Client: What surface of the target does the binder cover?

Consultant: A patch of helices, strands and loops, with both aromatic and charged side chains, on a diphthamide synthase domain-containing protein from Bacillaceae. All structures and outcomes here are computed, and none is measured.

Client: The target sequence is: MNKRYALSWSGGKDCTMVLHLLKAQGVDVACLVTTVPIETGRTFGHDEKMDLIDAQSKSLGIPVHFIQCRYDHYTEDFIHDLKKLKDEFALDGIAYGDIYLDGHFEWGERTAEAAGIEAVFPLKGKQAESAAMLDRFIETGYKALIIRVRRDKMDPKFLGRKLDESFAEDAAKTDCCPMGENGEFHTFVYDGPLFSEPINIEPGEVIESEASFRLDISLSIPAR

The starting binder is: NDPDLDDLDMVEYFEAIFRFLKRRIAEVLSDSSSGSGDSETLRELRKQLELAKEEFDLEFEGNA

This is the structural model for those sequences.
């Protein structure tokens, strides 16, 4: 009998690679879990991603659950819904996409323990391995766009670039983690081996804020 | 020095910041009989809160 897992899901490359690895191991990924701020009904960090996350859910054939979280009670709200999902989907565990930051592993382990399930970190490795992880993501055939960059870490000209060999070469010339584990950049995955069809996205405006630049992406309206 | 803050995970650290800033904002609002300095203090605290939310989103969103 295969284990049944929830997967913490941002829509980016890390959680997509986790899904890929779990599926290859015969693990049943029963649901995706995405947090949203209570006030807006949009995902953390991307404001308009709920429709985009829904599109990924449909293409992957895996239901998504949106957890509404307060910023100052984020962990409490996450655990509350995770306990409900454990019962609904008969979960044995939850998978997280964290690679090498101990504080991230600690939070993931604490939330899973509180819900009575195990935590797994399929990408866990050393910081020095991050460039090789990016190369493996690219070689596996997933397609992703850079949709957010940290103002003090990465040039906004990277926004809208595909995560390909050219990006990997340019990232190697920077001080940034090639996998963006410190929040240097965020991605949206729109196609690849596990997707039943590509997600058609349209780039919009670049939005500047105090700490970051983001590319406002949306689902494309099909041409007549 | 051995503050409990050294043992906080990433999310606990940000949750503590959010609680602190919300408490400070509430304190400034309860003392609203003060002059224009309180107005500037409130604006600065709200700016800090929004920046902390953005920093949290940048740090945490990448961990999905």
């Amino acid at each position: 009998m295969n284990k049944r897992y929830a997967l913490s899901w941002s829509g980016g490359k890390d959680c997509t690679m986790v899904l890929h690895l779990l599926k290859a191991q015969g693990v049943d990924v029963a649901c995706l879990v995405t947090t949203v701020p209570i006030e807006t009904g949009r995902t953390f960090g991307h404001d308009e991603k709920m429709d985009l996350i829904d599109a990924q859910s449909k293409s992957l054939g895996i239901p998504v659950h949106f957890i509404q979280c307060r910023y100052d009670h984020y962990t409490e709200d996450f655990i509350h819904d995770l306990k409900k999902l454990k019962d609904e989907f008969a979960l044995d565990g939850i998978a997280y996409g964290d690679i090498y930051l101990d504080g991230h592993f600690e939070w993931g382990e604490r939330t899973a323990e509180a819900a009575g399930i195990e935590a797994v970190f399929p990408l866990k490795g050393k910081q020095a391995e991050s460039a090789a992880m990016l190369d493996r993501f690219i070689e596996t055939g997933y397609k992703a766009l850079i949709i957010r960059v940290r103002r003090d870490k990465m040039d906004p000209k990277f926004l809208g670039r595909k995560l390909d060999e050219s990006f990997a070469e340019d990232a190697a010339k920077t001080d940034c983690c090639p996998m963006g584990e410190n929040g240097e950049f965020h991605t949206f995955v729109y196609d690849g081996p596990l997707f039943s069809e590509p997600i058609n996205i349209e780039p919009g405006e670049v939005i500047e804020s105090e700490a970051s630049f983001r590319l406002d992406i949306s689902l494309s309206i099909p041409a007549r | 020095n051995d503050p409990d803050l050294d043992d906080l995970d990433m999310v606990e650290y940000f949750e503590a910041i959010f609680r602190f800033l919300k408490r400070r904002i509430a304190e400034v609002l309860s003392d609203s009989s003060s002059g224009s300095g309180d107005s500037e203090t409130l604006r600065e605290l709200r700016k800090q809160l929004e920046l902390a939310k953005e920093e949290f989103d940048l740090e945490f969103e990448g961990n999905a």

Taking the best binder so far as the template, how does it fare with K22Q and L51P?

Consultant: That design scores below the template. Binder Gln22 still touches target Asp72 but loses lysine's salt bridge. Binder Pro51 keeps the contact with target Glu210, though proline may strain its helix.

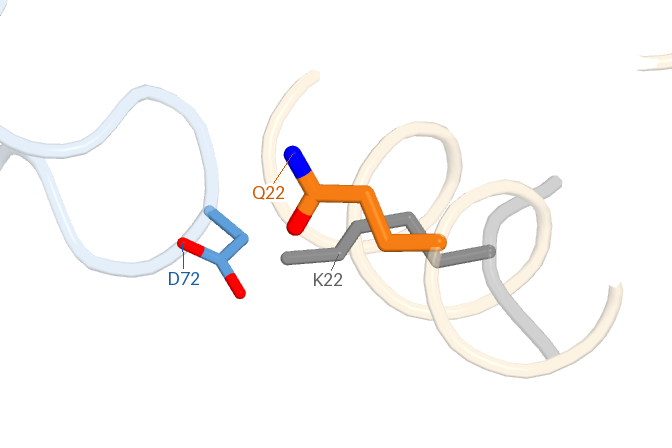
K22Q beside target Asp72, with the old side chain gray, the new one orange and target residues blue. Dashes in these pictures mark polar contacts in a single prediction; the text goes by what most predictions agree on, which may be fewer bonds.

Client: What about K53R and E59Q?

Consultant: The score is essentially unchanged. Binder Arg53 adds target Glu39 to its Tyr71 contact, and binder Gln59 hydrogen-bonds to the backbone of target Asn182, without evident benefit.

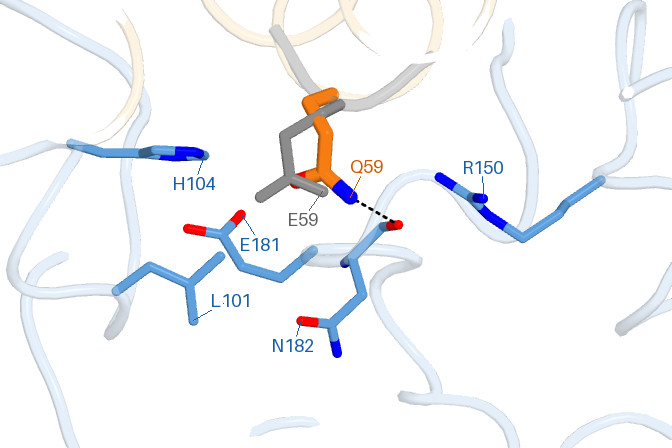
E59Q with target His104, Arg150 and Asn182.

Client: And E15I, F18H and F56K?

Consultant: They are computed to be strongly unfavorable. Binder Glu15 hydrogen-bonds to target Thr75 and the backbone of Tyr74 and Thr75, which isoleucine's side chain cannot do. Binder His18 loses target Asp72, and binder Lys56 puts a charge against target Tyr71 and Tyr74, where an aromatic ring probably fits better.

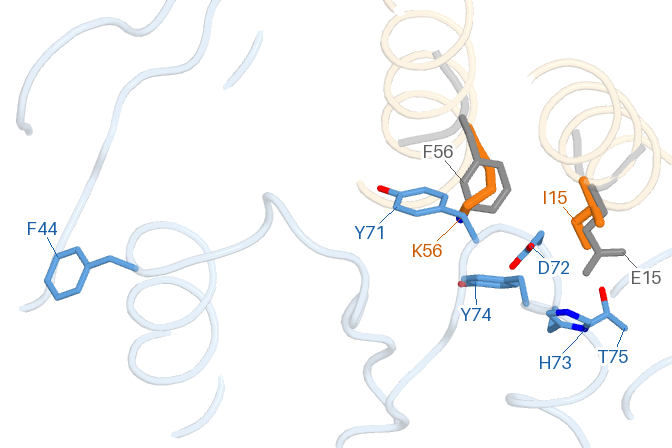
E15I and F56K with target Tyr71, Tyr74 and Thr75.

Client: How do R19Y and K22Q do together?

Consultant: They score about level with the template. The binder gives up a backbone hydrogen bond and a salt bridge to target Asp72, and both new residues only graze it. Those bonds look dispensable, which suggests proline caused the first design's drop.

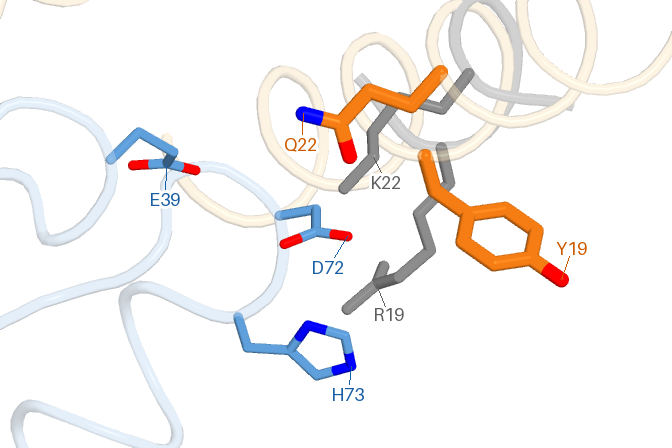
R19Y and K22Q near target Asp72.

Client: What happens with D9L, D57E and F60Y?

Consultant: This design falls below the template. Binder Leu9 loses aspartate's salt bridge to target Arg110, and binder Tyr60 trades target Tyr74 and Trp107 for His104. These losses may outweigh the salt bridge that binder Glu57 gains with target Arg148.

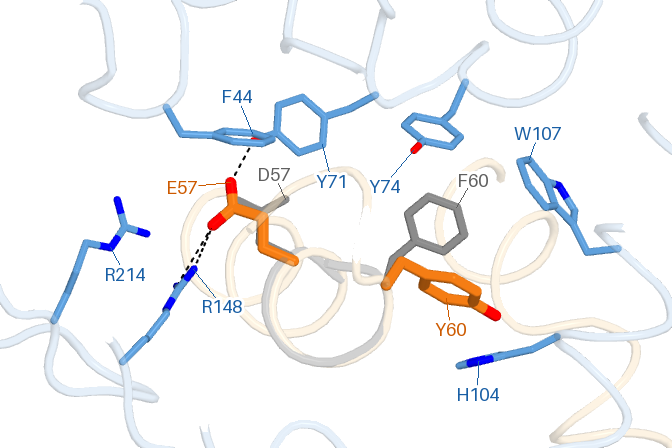
D57E and F60Y with target Tyr74, His104, Trp107 and Arg148.

Client: And V11Y with E54N?

Consultant: The pair scores far below the template. Binder Glu54 forms a salt bridge with target Arg148 and hydrogen bonds along Ser209 to Ser212, whereas the shorter, neutral asparagine only brushes Ser209. Binder Tyr11 keeps valine's contacts with target Tyr74 and Trp107, but binder Phe60 loses both, perhaps crowded out.

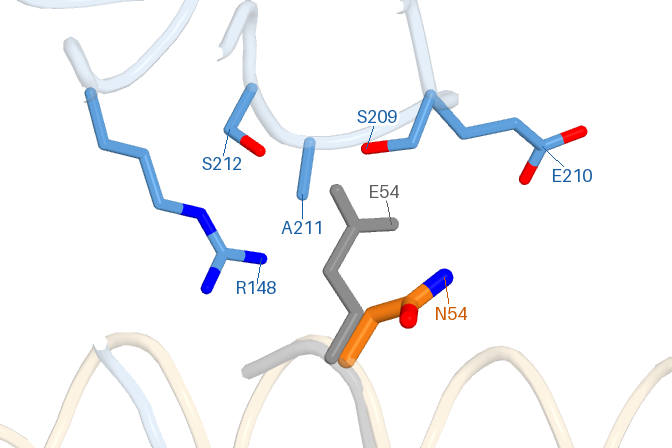
E54N with target Arg148 and Ser209 to Ser212.

Client: What of F18M and K53E?

Consultant: The combination is computed to be unfavorable, although the contacts don't show why. Both binder residues still touch target Tyr71, and Met18 keeps target Asp72. Losing a ring or reversing a charge could matter.

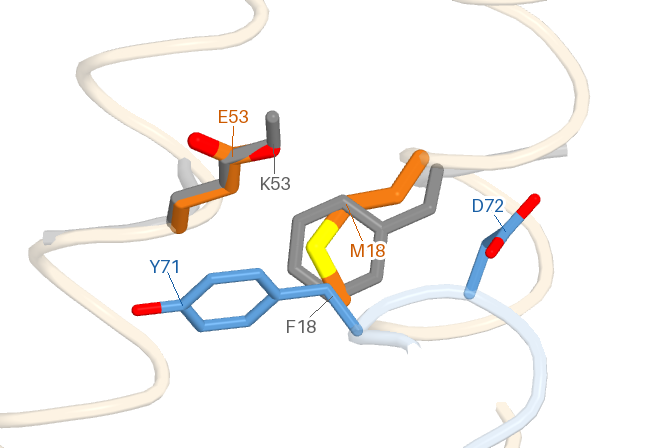
F18M and K53E with target Tyr71 and Asp72.

Client: How about E40P, K47R and D57Y?

Consultant: This design scores above the template and replaces it. Binder Arg47 makes a salt bridge with target Glu210, which lysine hardly reaches. Binder Tyr57 gives up aspartate's hydrogen bond to target Tyr71 and lies against Arg148 and His186, both plausible partners for a ring. Position 40 stays clear of the target. No single substitution can take the credit.

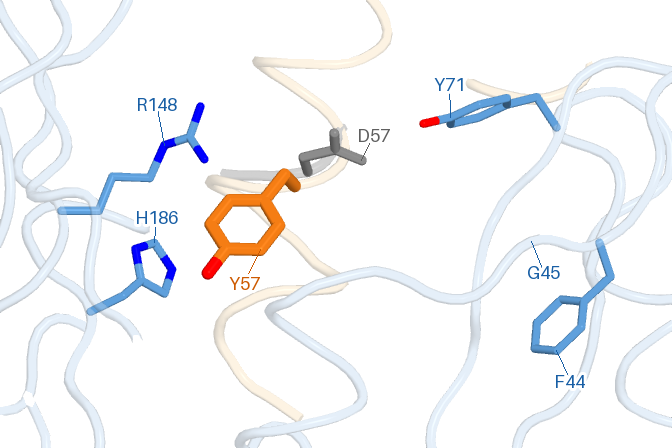
D57Y with target Tyr71, Arg148 and His186.

Client: On that template, what do E54F, Y57S and F60M do?

Consultant: They score far below it, and the binder shifts. Its Phe54 touches target Arg148 and Arg150 but cannot reproduce glutamate's hydrogen bonds. Binder Ser57 hydrogen-bonds to target Arg148 but loses His186, while binder Met60 loses target His104.

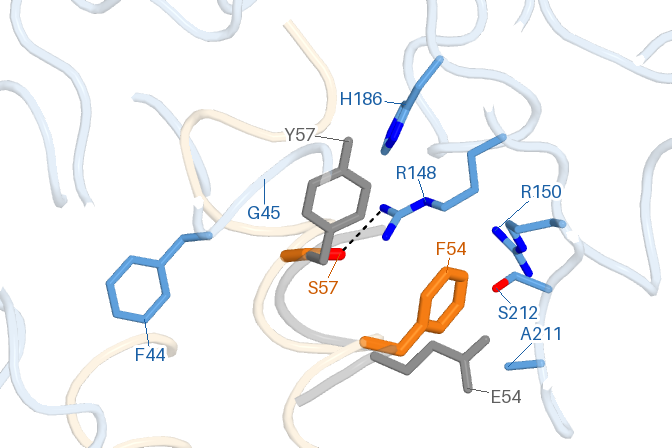
E54F and Y57S with target Arg148, Arg150, His186 and Ser212.

Client: And E54K with L58W?

Consultant: The result is computed to be very unfavorable, and no reliable bound arrangement emerges. I infer that lysine suits the target's Ser209 to Ser212 stretch poorly, and tryptophan may overfill the space binder Leu58 occupies among target Arg148, Arg150 and His186.

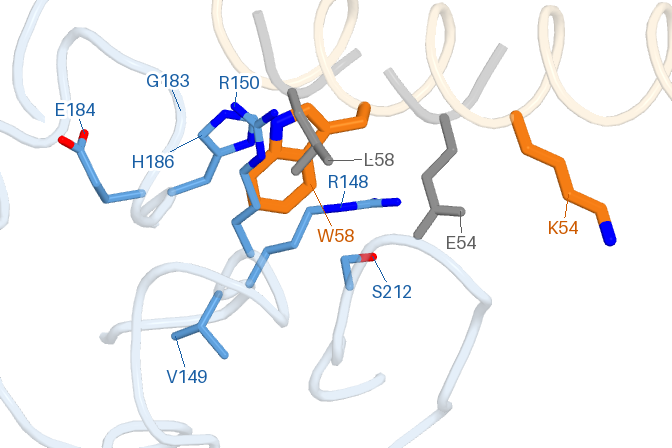
L58W and E54K with target Arg148, Arg150, His186 and Ser212.

Client: What about E54V and F56Y?

Consultant: These score far below the template too, again leaving the binder's placement uncertain. Valine lacks the hydrogen-bonding side chain of binder Glu54. The extra hydroxyl at binder position 56, beside target Tyr71 and Tyr74, cannot be judged separately.

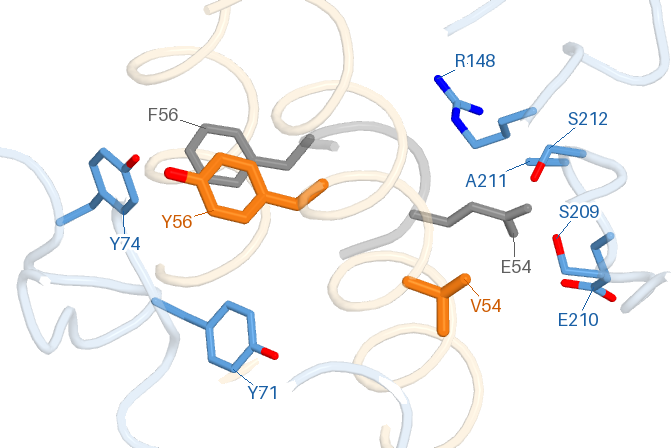
E54V and F56Y with target Tyr71, Tyr74 and Ser209 to Ser212.

Client: How do E12D, E15Q and E54Q compare?

Consultant: They come in below the template. Binder Asp12 keeps the salt bridge to target Arg110, and binder Gln15 keeps the bonds to target Tyr74 and Thr75. Binder Gln54 retains some of glutamate's network but loses target Ser212, a possible cause, as is the lost salt bridge between binder Lys53 and target Glu39.

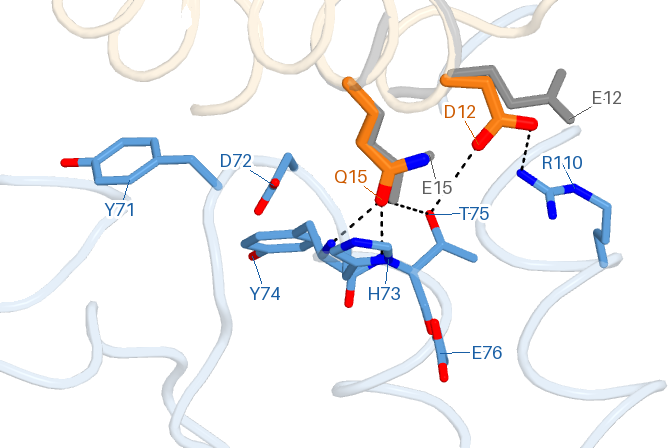
E15Q and E12D with target Tyr74, Thr75 and Arg110.

Client: And K22F with A64R?

Consultant: The pair is computed to be favorable and enters the template. Binder Phe22 exchanges a salt bridge with target Asp72 for broader contact across Glu39, Tyr71 and Asp72. Binder Arg64 moves its backbone hydrogen bond from target Ser10 to Ser8 and forms a salt bridge with Asp98, which alanine cannot. Either substitution could be responsible.

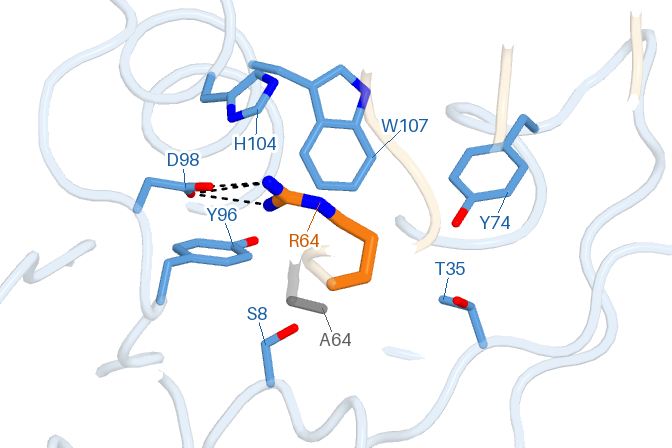
A64R with target Ser8 and Asp98.

Client: What do E12Q, F18W and R19K change?

Consultant: The score hardly moves. Binder Gln12 touches target Arg110 without the salt bridge, and binder Trp18 covers target Tyr71 and Asp72 as phenylalanine does. Binder Lys19 touches target Asp72 but drops the backbone hydrogen bond, which again looks dispensable.

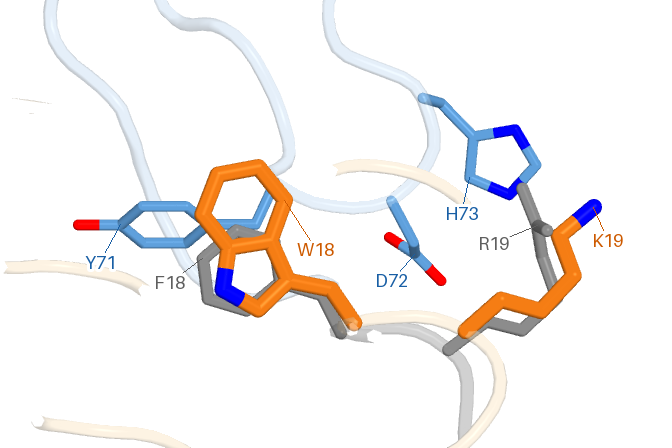
F18W and R19K with target Tyr71 and Asp72.

Client: And S36G, E59R and N63R?

Consultant: This design scores on a par with the template. Binder position 36 stays off the interface, and binder Arg59 loses glutamate's salt bridge to target Arg150. Binder Arg63 trades a hydrogen bond to target His186 for salt bridges with Asp14 and Glu181, but sits near positive Lys13. Gains and losses may cancel.

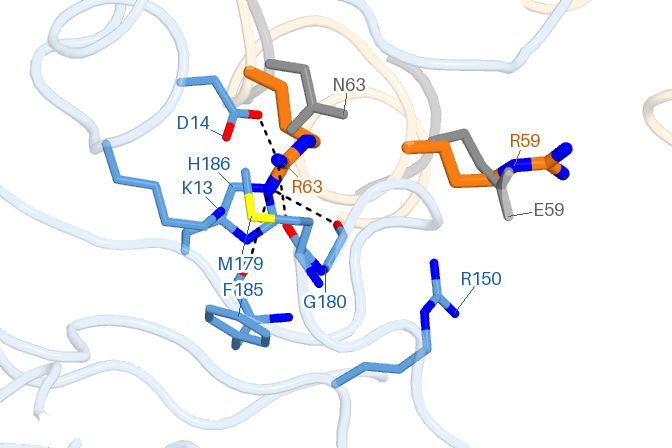
N63R and E59R with target Lys13, Asp14, Arg150 and His186.

Client: Which design is best overall?

Consultant: The one carrying K22F, E40P, K47R, D57Y and A64R, which scores above the start and has a confidently predicted interface.

Its sequence is: NDPDLDDLDMVEYFEAIFRFLFRRIAEVLSDSSSGSGDSPTLRELRRQLELAKEEFYLEFEGNR

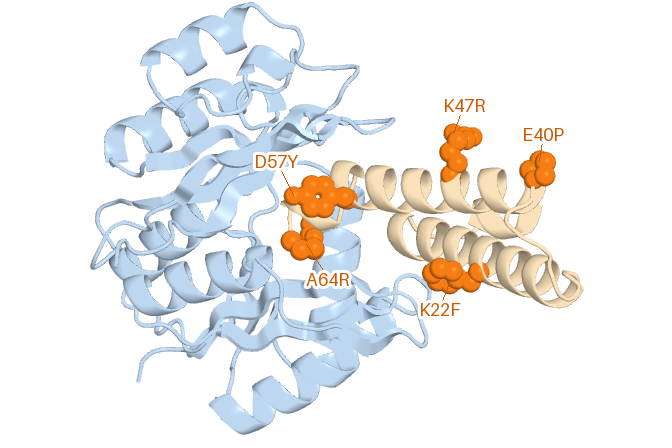
The final complex, with the target pale blue, the binder pale orange and side chains that differ from the start as orange spheres.

Client: So what does this target want from a binder?

Consultant: Most consistently, the predictions favor binder Glu54, hydrogen-bonded to the target's Glu210 to Ser212 stretch. Every design replacing it scores lower, least so with glutamine, though always alongside other substitutions.

They also favor rings at binder positions 18, 22, 56 and 60, around target Tyr71, Tyr74 and Trp107, and binder Tyr57 and Leu58 near target Arg148, Arg150 and His186. Binder position 15 seems to need a hydrogen-bonding side chain for target Thr75. The best design pairs binder Asp9, Arg47 and Arg64 with target Arg110, Glu210 and Asp98 respectively, while binder positions 12, 19 and 59 appear tolerant.

Beyond keeping Glu54, the predictions argue more tentatively against proline at binder position 51, lysine at 56 and extra bulk at 11 or 58.